A nanobody against Staphylococcus haemolyticus thioredoxin

The starting design is a 122-residue nanobody modelled against a largely loop-built surface of Staphylococcus haemolyticus thioredoxin. All structures and binding effects here are computed, not measured.

Target sequence: MAIVKVTDSNFDENIQSGVKLVDFWATWCGPCKMIAPVLEELAGDYDGKADILKLDVDENPSTAAKFEVMSIPTLIVFKDGEPVDKVVGFQPKENLAEVLDKHL

Starting nanobody: EVQVVESGGGLVQPGGSLRLSCAASGFTFNSDRVILGWYRQAPGNQHERVAIILPDGSTHYPDSVKGRFTISRDNAKNTGYLQMNSLKSEDTAVYYCATMYLGDYTVYIDYWGQGTQVTVSS

Folding the sequences together gives this model.
């Protein structure tokens, strides 16, 4: 399962239902590049259970401001449209899996 | 104690050039961890990043300014710069200098300046 790109214009519709993990990132961010392969594995493991989304904070400043993203990478878990959990910075896969499992 | 202060804004005709400066005090650019960025905000809009320079000297620009804007830094003078060429009316905005900390596992914004106005008008 590929990680889905979201934008300011379609963010709300993409988080409206189910469990979503949204990666707030930027192209120049080294730690964001470090977590990318972890998120690819996570997307495969959670196929059918949760969706992994990504949002470029430079291209989509409105959504980044709405959720007060002050550092990157920041990962926010949404359940049925509501933010329910938040992780800041690089994390190994098992930590992210634990976070997702709490909301499934 | 820690400040970043922008200067060099002003009124310029389309096609013109300006050089903005960002003077830092209370900390030093001479760290492998300091990222310098320039942002701009036009009335009614969110902040837009227009340039970033990493500690290794690599730079990044959005398509809207790529080829026209150049960010640089002089660590000995604790100063960053934004050279803006081929200015257009849509470049009219308040320009902010920001410093960010490059951590091993995250990047975060440390300090913002107060901004300097750039107006591109006939």
């Amino acid at each position: 399962m590929a990680i889905v790109k979201v934008t300011d214009s379609n963010f709300d519709e993409n988080i409206q239902s189910g469990v979503k993990l949204v990666d707030f990132w930027a192209t120049w961010c080294g730690p964001c590049k470090m977590i990318a392969p972890v998120l690819e594995e996570l997307a495969g493991d959670y196929d059918g259970k949760a969706d992994i989304l990504k949002l470029d904070v430079d291209e989509n400043p409105s959504t980044a401001a709405k959720f007060e993203v002050m550092s990157i990478p920041t990962l926010i878990v949404f359940k049925d449209g509501e933010p329910v959990d938040k992780v800041v910075g690089f994390q190994p896969k098992e930590n992210l899996a634990e976070v997702l499992d709490k909301h499934l | 104690e820690v400040q970043v202060v922008e200067s060099g804004g002003g009124l310029v005709q389309p096609g013109g050039s300006l050089r903005l400066s960002c003077a830092a005090s209370g900390f030093t650019f001479n760290s492998d961890r300091v990222i310098l960025g320039w942002y701009r905000q036009a009335p009614g809009n969110q902040h837009e990043r227009v340039a970033i320079i990493l500690p290794d000297g690599s730079t990044h620009y959005p398509d809207s300014v790529k080829g026209r804007f150049t960010i640089s830094r002089d660590n000995a003078k604790n100063t960053g710069y934004l050279q803006m060429n081929s200015l257009k009316s849509e470049d009219t905005a308040v320009y902010y200098c920001a410093t960010m900390y490059l951590g091993d596992y995250t990047v975060y914004i440390d300090y913002w300046g107060q901004g300097t106005q750039v107006t591109v008008s006939s």

Numbering is sequential along each chain rather than following an antibody scheme. The binder's CDR2 residues Ile52 and His60 rest against target Trp28. In CDR3, Tyr105 and Val107 form main-chain hydrogen bonds with target Phe90 and Ile72, respectively. From the framework, Arg49 makes a salt bridge to target Asp58, and Gln46 lies against target Pro61 and Ser62. Each step modifies the template, meaning the best design so far.

1. The substitutions p.Leu54Tyr, p.Met100Tyr and p.Asp104Phe enter together. Binder Leu54 in CDR2 and Met100 in CDR3 graze target Trp28, while Asp104 in CDR3 brushes target Pro31 and Met34. Interaction is predicted to be strongly disfavoured. No reliable bound arrangement emerges, so crowding by the added rings is only a guess, and no single substitution can be blamed.

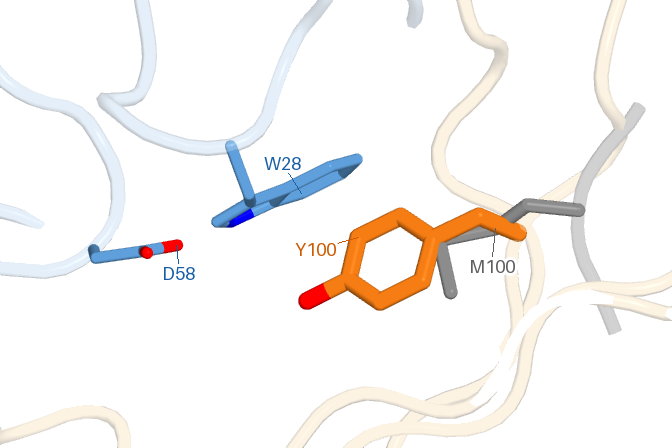
The p.Met100Tyr site, with the old side chain in gray, the new one in orange, and target Trp28 and Asp58 in blue. The close-ups each come from a single predicted structure, whose polar contacts are dashed; the text counts only contacts that most of the models share.

2. In CDR3, p.Val107Ile enlarges a residue that touches target Trp28 and Pro31. It has no appreciable effect on predicted binding, and the template stays. Isoleucine keeps those contacts and the backbone bond to target Ile72 and reaches target Cys29, while binder Gln46 loses target Pro61. The extra carbon seems tolerated without being useful.

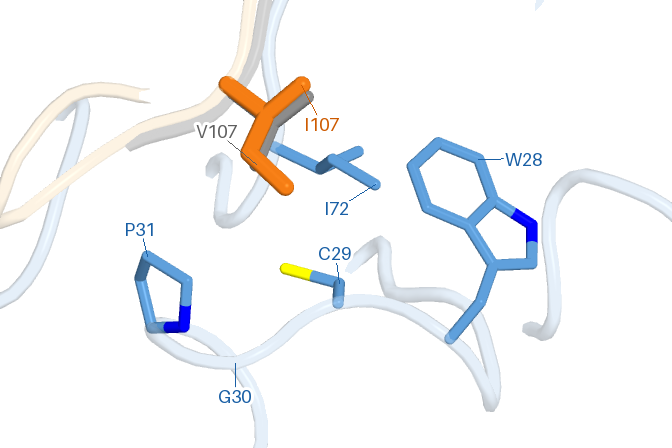
The p.Val107Ile substitution beside target Trp28, Cys29, Pro31 and Ile72.

3. With p.Tyr105Asn, CDR3 gives up a ring that lies against target Met34 and Phe90. The binder is expected to bind more loosely. Asparagine retains the backbone bond and contact with Phe90 but misses Met34, suggesting that a small polar group covers this hydrophobic patch poorly.

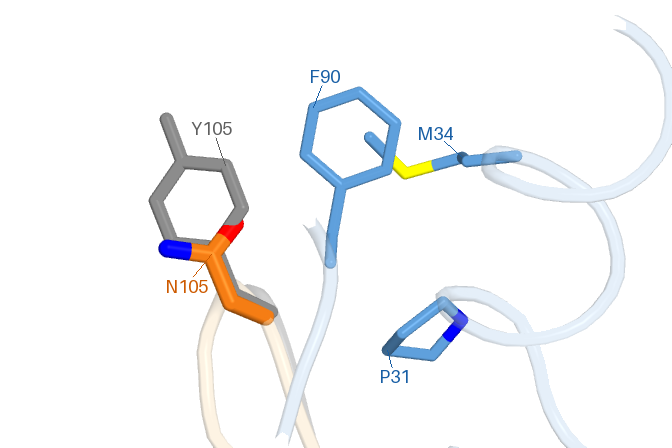
The p.Tyr105Asn substitution with target Pro31, Met34 and Phe90.

4. The substitution p.Leu54Met alters the CDR2 leucine at the edge of target Trp28. Modelled binding weakens. Methionine makes equally marginal contact, and binder Gln46 trades packing against target Ser62 for a hydrogen bond. Neither observation clearly explains the loss.

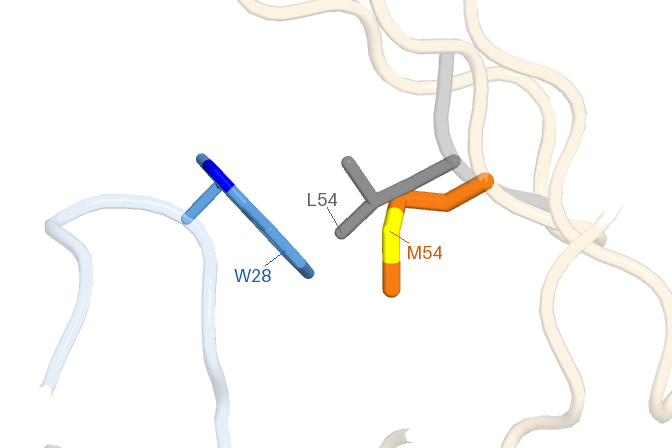
The p.Leu54Met substitution near target Trp28.

5. This step combines p.Gly103Asn, p.Thr106Val and p.Tyr108Arg in CDR3. The glycine skims target Pro31, the threonine hydrogen-bonds to the backbone of target Ile72, and the tyrosine rests on target Ser71. The variant is predicted to stick better than the template and replaces it. Asn103 and Arg108 keep their predecessors' contacts, while Val106 gives up the hydrogen bond and meets target Gly89. Binder Leu102 and Ile109 gain packing on target Pro31 and Met70, respectively, as Tyr105 loses target Met34 and Val107 loses Pro31. The loop may be seated better overall, but this step cannot apportion the credit.

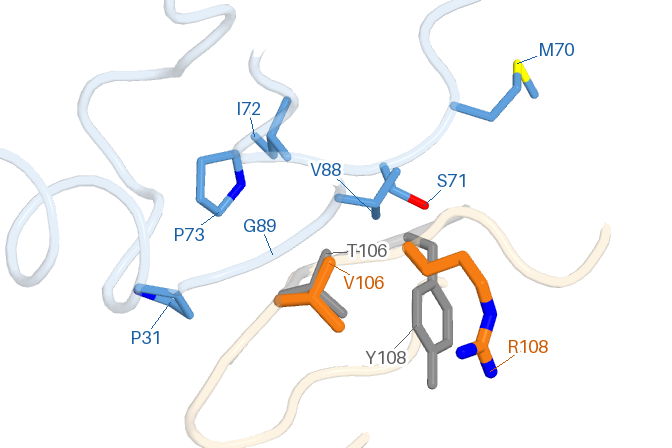
The p.Thr106Val and p.Tyr108Arg substitutions with target Met70, Ser71, Ile72 and Gly89.

6. On the new template, p.Leu54Val shortens the side chain that grazes target Trp28. Computed affinity falls. Valine has no persistent target contact. Since the longer methionine also fared worse, leucine's particular shape may matter, perhaps in supporting CDR2.

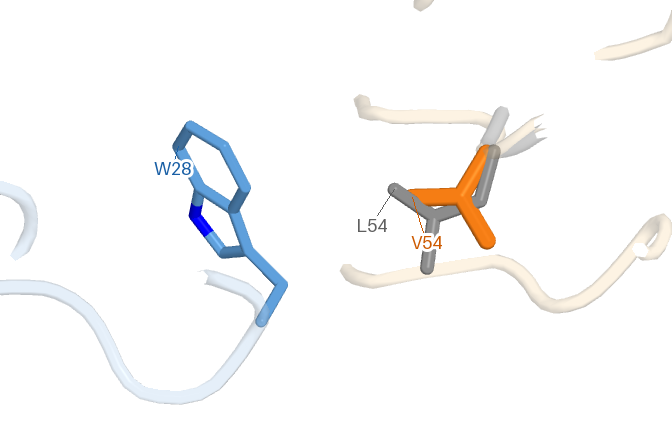
The p.Leu54Val substitution near target Trp28.

7. Here p.Ile35Leu in CDR1 accompanies p.His60Trp and p.Asn103Val. Binder Ile35 lightly touches target Trp28, His60 packs against it, and Asn103 brushes target Pro31. Interaction is predicted to be heavily disfavoured. Yet Leu35 and Trp60 both pack on Trp28, and Trp60 also contacts target Asp58 and hydrogen-bonds to target Thr27. Val103 makes no lasting contact, and binder Gln46 leaves target Pro61 and Ser62. Local gains may come at the expense of the wider fit, though the responsible substitution is unclear.

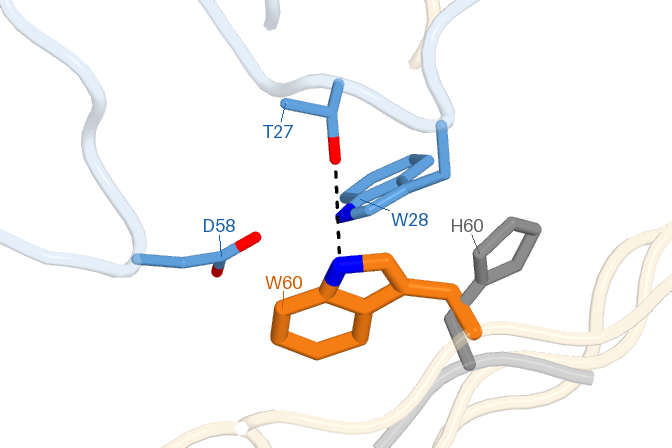
The p.His60Trp substitution with target Thr27, Trp28 and Asp58.

8. The reversion p.Arg108Tyr removes the arginine lying against target Ser71. It impairs modelled binding. Tyrosine still contacts Ser71, while binder Gln46 loses target Pro61 and gains a hydrogen bond to target Ser62. This isolates a benefit of arginine in this template. Its charge or flexibility may help, but the contacts do not settle why.

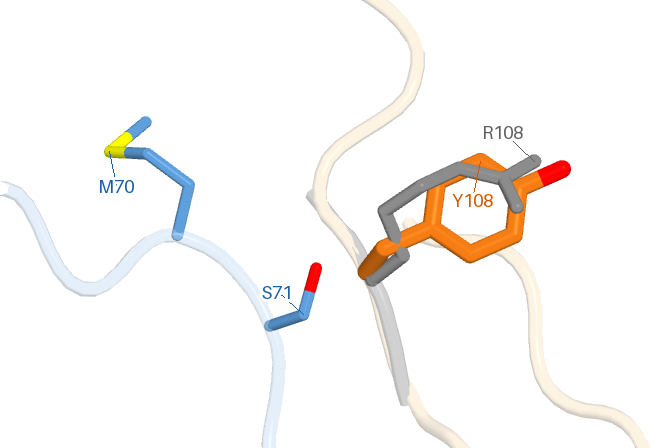
The p.Arg108Tyr substitution beside target Met70 and Ser71.

9. The substitution p.Val107Ile returns, now where valine touches target Trp28 and bonds to the backbone of target Ile72. The binder is expected to bind much as before, and valine is retained. Isoleucine adds target Cys29 and Pro31, but binder Gln46 and Arg108 lose their packing, which may cancel the gain.

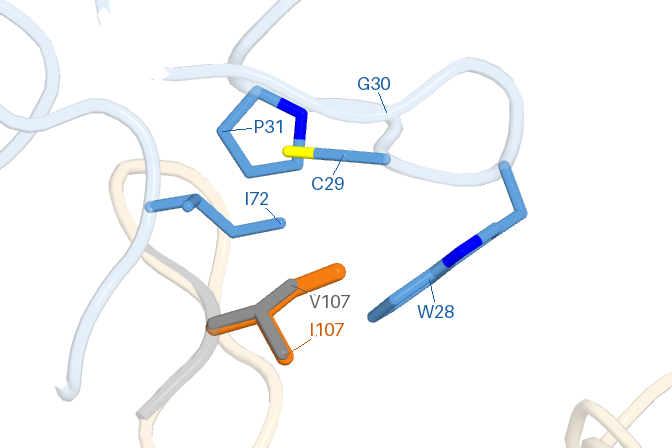
The p.Val107Ile substitution among target Trp28, Cys29, Pro31 and Ile72.

10. Next p.Tyr105Asn is repeated, with the tyrosine now packing only on target Phe90. Predicted binding weakens. Asparagine preserves both that contact and the backbone bond. Loss of target Met34 cannot be the reason here, so the ring itself probably offers Phe90 a better surface.

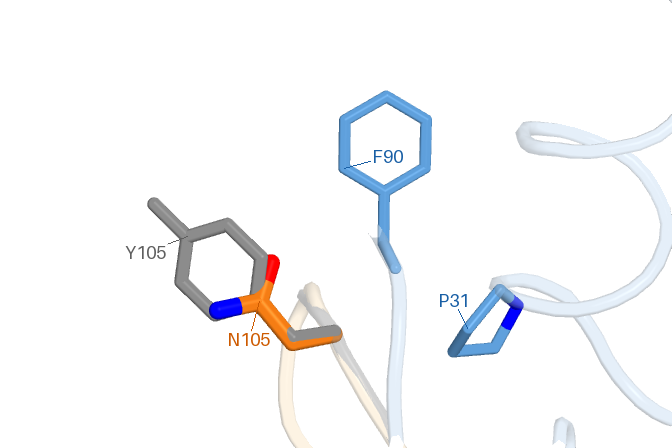
The p.Tyr105Asn substitution with target Pro31 and Phe90.

11. In CDR2, p.His60Met replaces a ring resting on target Trp28 with a flexible chain. The variant is predicted to stick less well than the template. Methionine touches target Thr27 as well as Trp28, so reach alone seems insufficient, and a flat aromatic group may suit the site better.

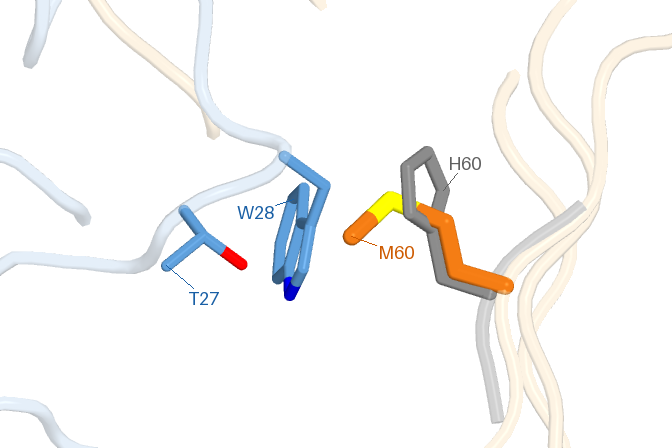
The p.His60Met substitution beside target Thr27 and Trp28.

12. Now p.His60Trp alone replaces that same histidine against target Trp28. Computed affinity rises slightly, and this becomes the template. Tryptophan keeps Trp28, reaches target Asp58 and hydrogen-bonds to target Thr27, although binder Gln46 loses target Ser62. The indole plausibly helps by combining a broad face with a hydrogen-bond donor. The loss in step 7 therefore seems to stem from the accompanying substitutions or the combination.

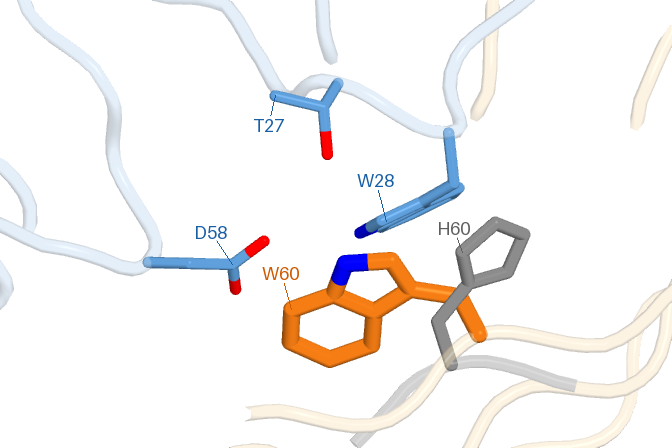
The p.His60Trp substitution alongside target Thr27, Trp28 and Asp58.

13. CDR3 receives p.Asn103Phe, p.Val106Met and p.Ile109Met. The asparagine skims target Pro31, the valine sits on target Gly89, and the isoleucine shares a main-chain hydrogen bond with target Met70. Interaction is predicted to be disfavoured. Phe103 stays peripheral, and Met109 keeps the bond while adding packing on target Met70 and Ile72. Met106, however, only grazes its surroundings, and binder Arg108 loses target Ser71. A looser fit at position 106 is one possible cause, though it is not isolated.

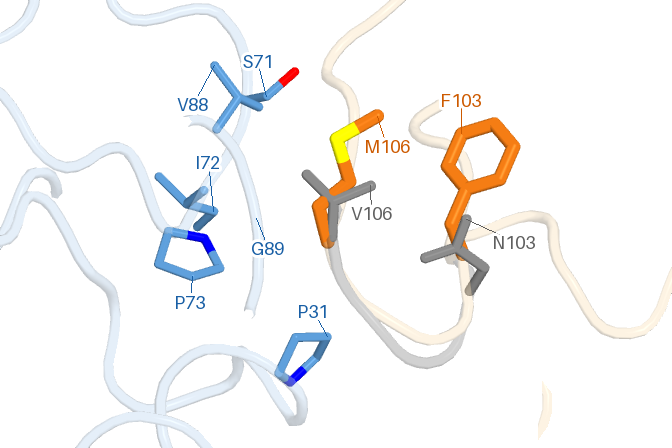
The p.Val106Met and p.Asn103Phe substitutions with target Pro31, Ser71, Ile72 and Gly89.

14. The substitution p.Ile52Ser puts a small hydroxyl-bearing residue where CDR2 presses on target Trp28. It severely impairs predicted binding. No dependable pose remains to inspect, but the result suggests that hydrophobic bulk here helps anchor the interface.

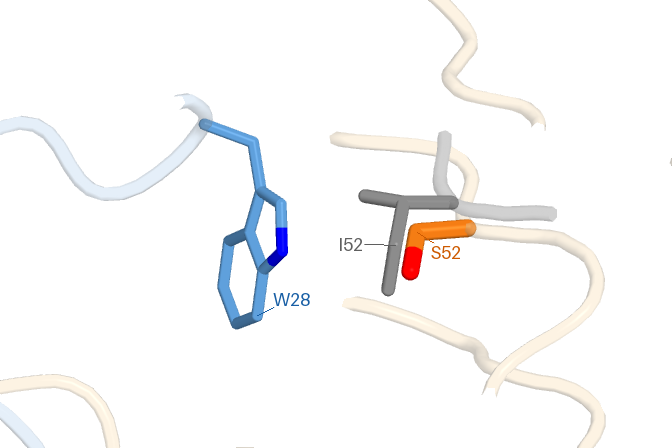
The p.Ile52Ser substitution beside target Trp28.

15. With p.Ile109Leu, the side-chain branch moves on the CDR3 residue whose backbone bonds to target Met70. The binder is expected to bind tighter, and the substitution is carried forward. Leucine keeps the same bond and adds no contact. It may accommodate the local backbone more easily, but the contacts leave the gain unexplained.

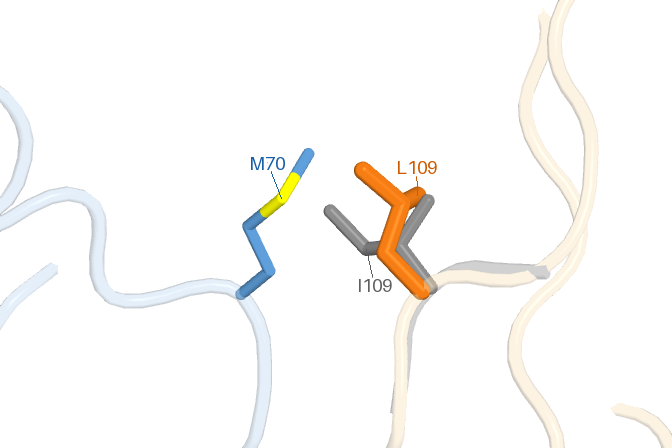
The p.Ile109Leu substitution beside target Met70.

16. The substitution p.Asn103Trp places a large ring where asparagine just reaches target Pro31. Modelled binding weakens sharply. Tryptophan is equally peripheral. Elsewhere, binder residues 105 to 107 gain packing, but Trp60 loses its hydrogen bond to target Thr27 and Arg108 leaves target Ser71. Bulk here may shift the loop and disturb distant contacts.

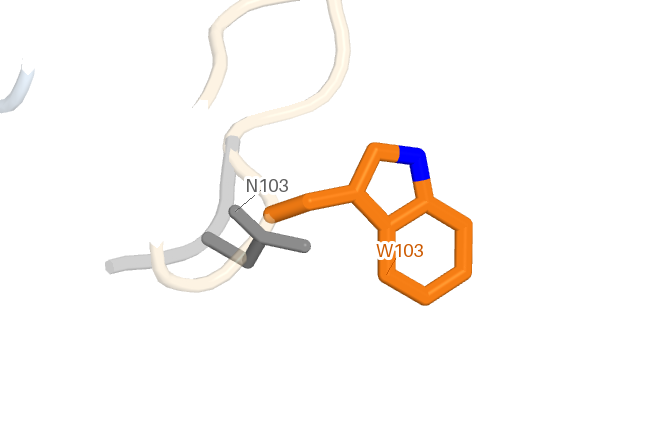
The p.Asn103Trp substitution, with no target residue near enough to draw.

17. The reversion p.Trp60His removes the indole that engages target Thr27, Trp28 and Asp58. The variant is predicted to stick far less well than the template. Histidine keeps only Trp28, while binder Arg49 loses its own contact with Trp28 and Arg108 loses target Ser71. The penalty exceeds the slight gain in step 12, perhaps because the Leu109 template depends more on tryptophan.

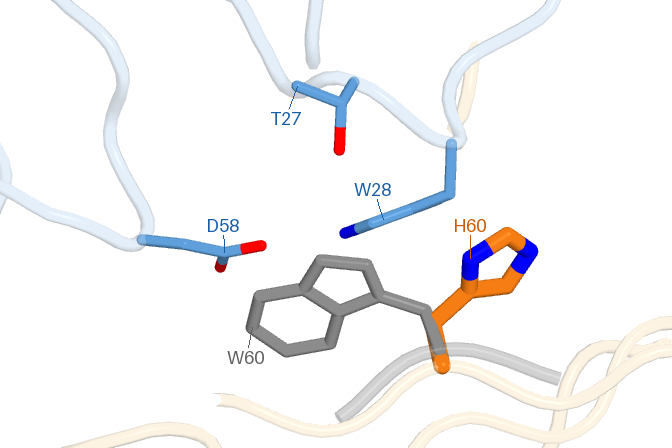
The p.Trp60His substitution with target Thr27, Trp28 and Asp58.

The best design is the template from step 15, carrying p.His60Trp, p.Gly103Asn, p.Thr106Val, p.Tyr108Arg and p.Ile109Leu. Its interface is confidently modelled, and its predicted binding is far better than that of the starting design.

Final nanobody: EVQVVESGGGLVQPGGSLRLSCAASGFTFNSDRVILGWYRQAPGNQHERVAIILPDGSTWYPDSVKGRFTISRDNAKNTGYLQMNSLKSEDTAVYYCATMYLNDYVVRLDYWGQGTQVTVSS

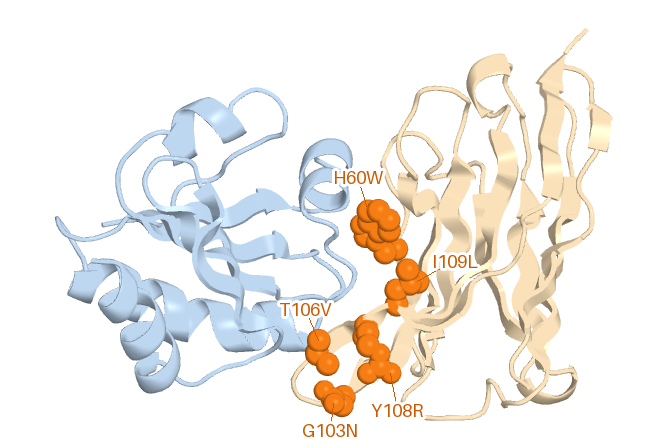
The final complex, with the target in pale blue, the binder in pale orange, and side chains that differ from the start as orange spheres.

The predictions favour a binder that surrounds target Trp28 with hydrophobic Ile52, a compact aliphatic residue at 107 (valine or isoleucine), and Trp60, which also hydrogen-bonds to target Thr27. Binder Arg49 joins this cluster and bridges to target Asp58, though it was never varied. CDR3 supplies main-chain bonds from positions 105, 107 and 109 to target Phe90, Ile72 and Met70. Along that stretch, the favoured side chains are aromatic tyrosine at 105, arginine at 108 and leucine at 109. Binder Asn103 and Val106 belong to the favoured combination, but their separate benefits are not established.

The predictions argue against small polar replacements at binder positions 52 and 105, methionine or histidine at 60, methionine or valine in place of Leu54, and tryptophan at 103. Extra contacts alone are a poor guide, since several variants gain them while losing others and are predicted to bind no better.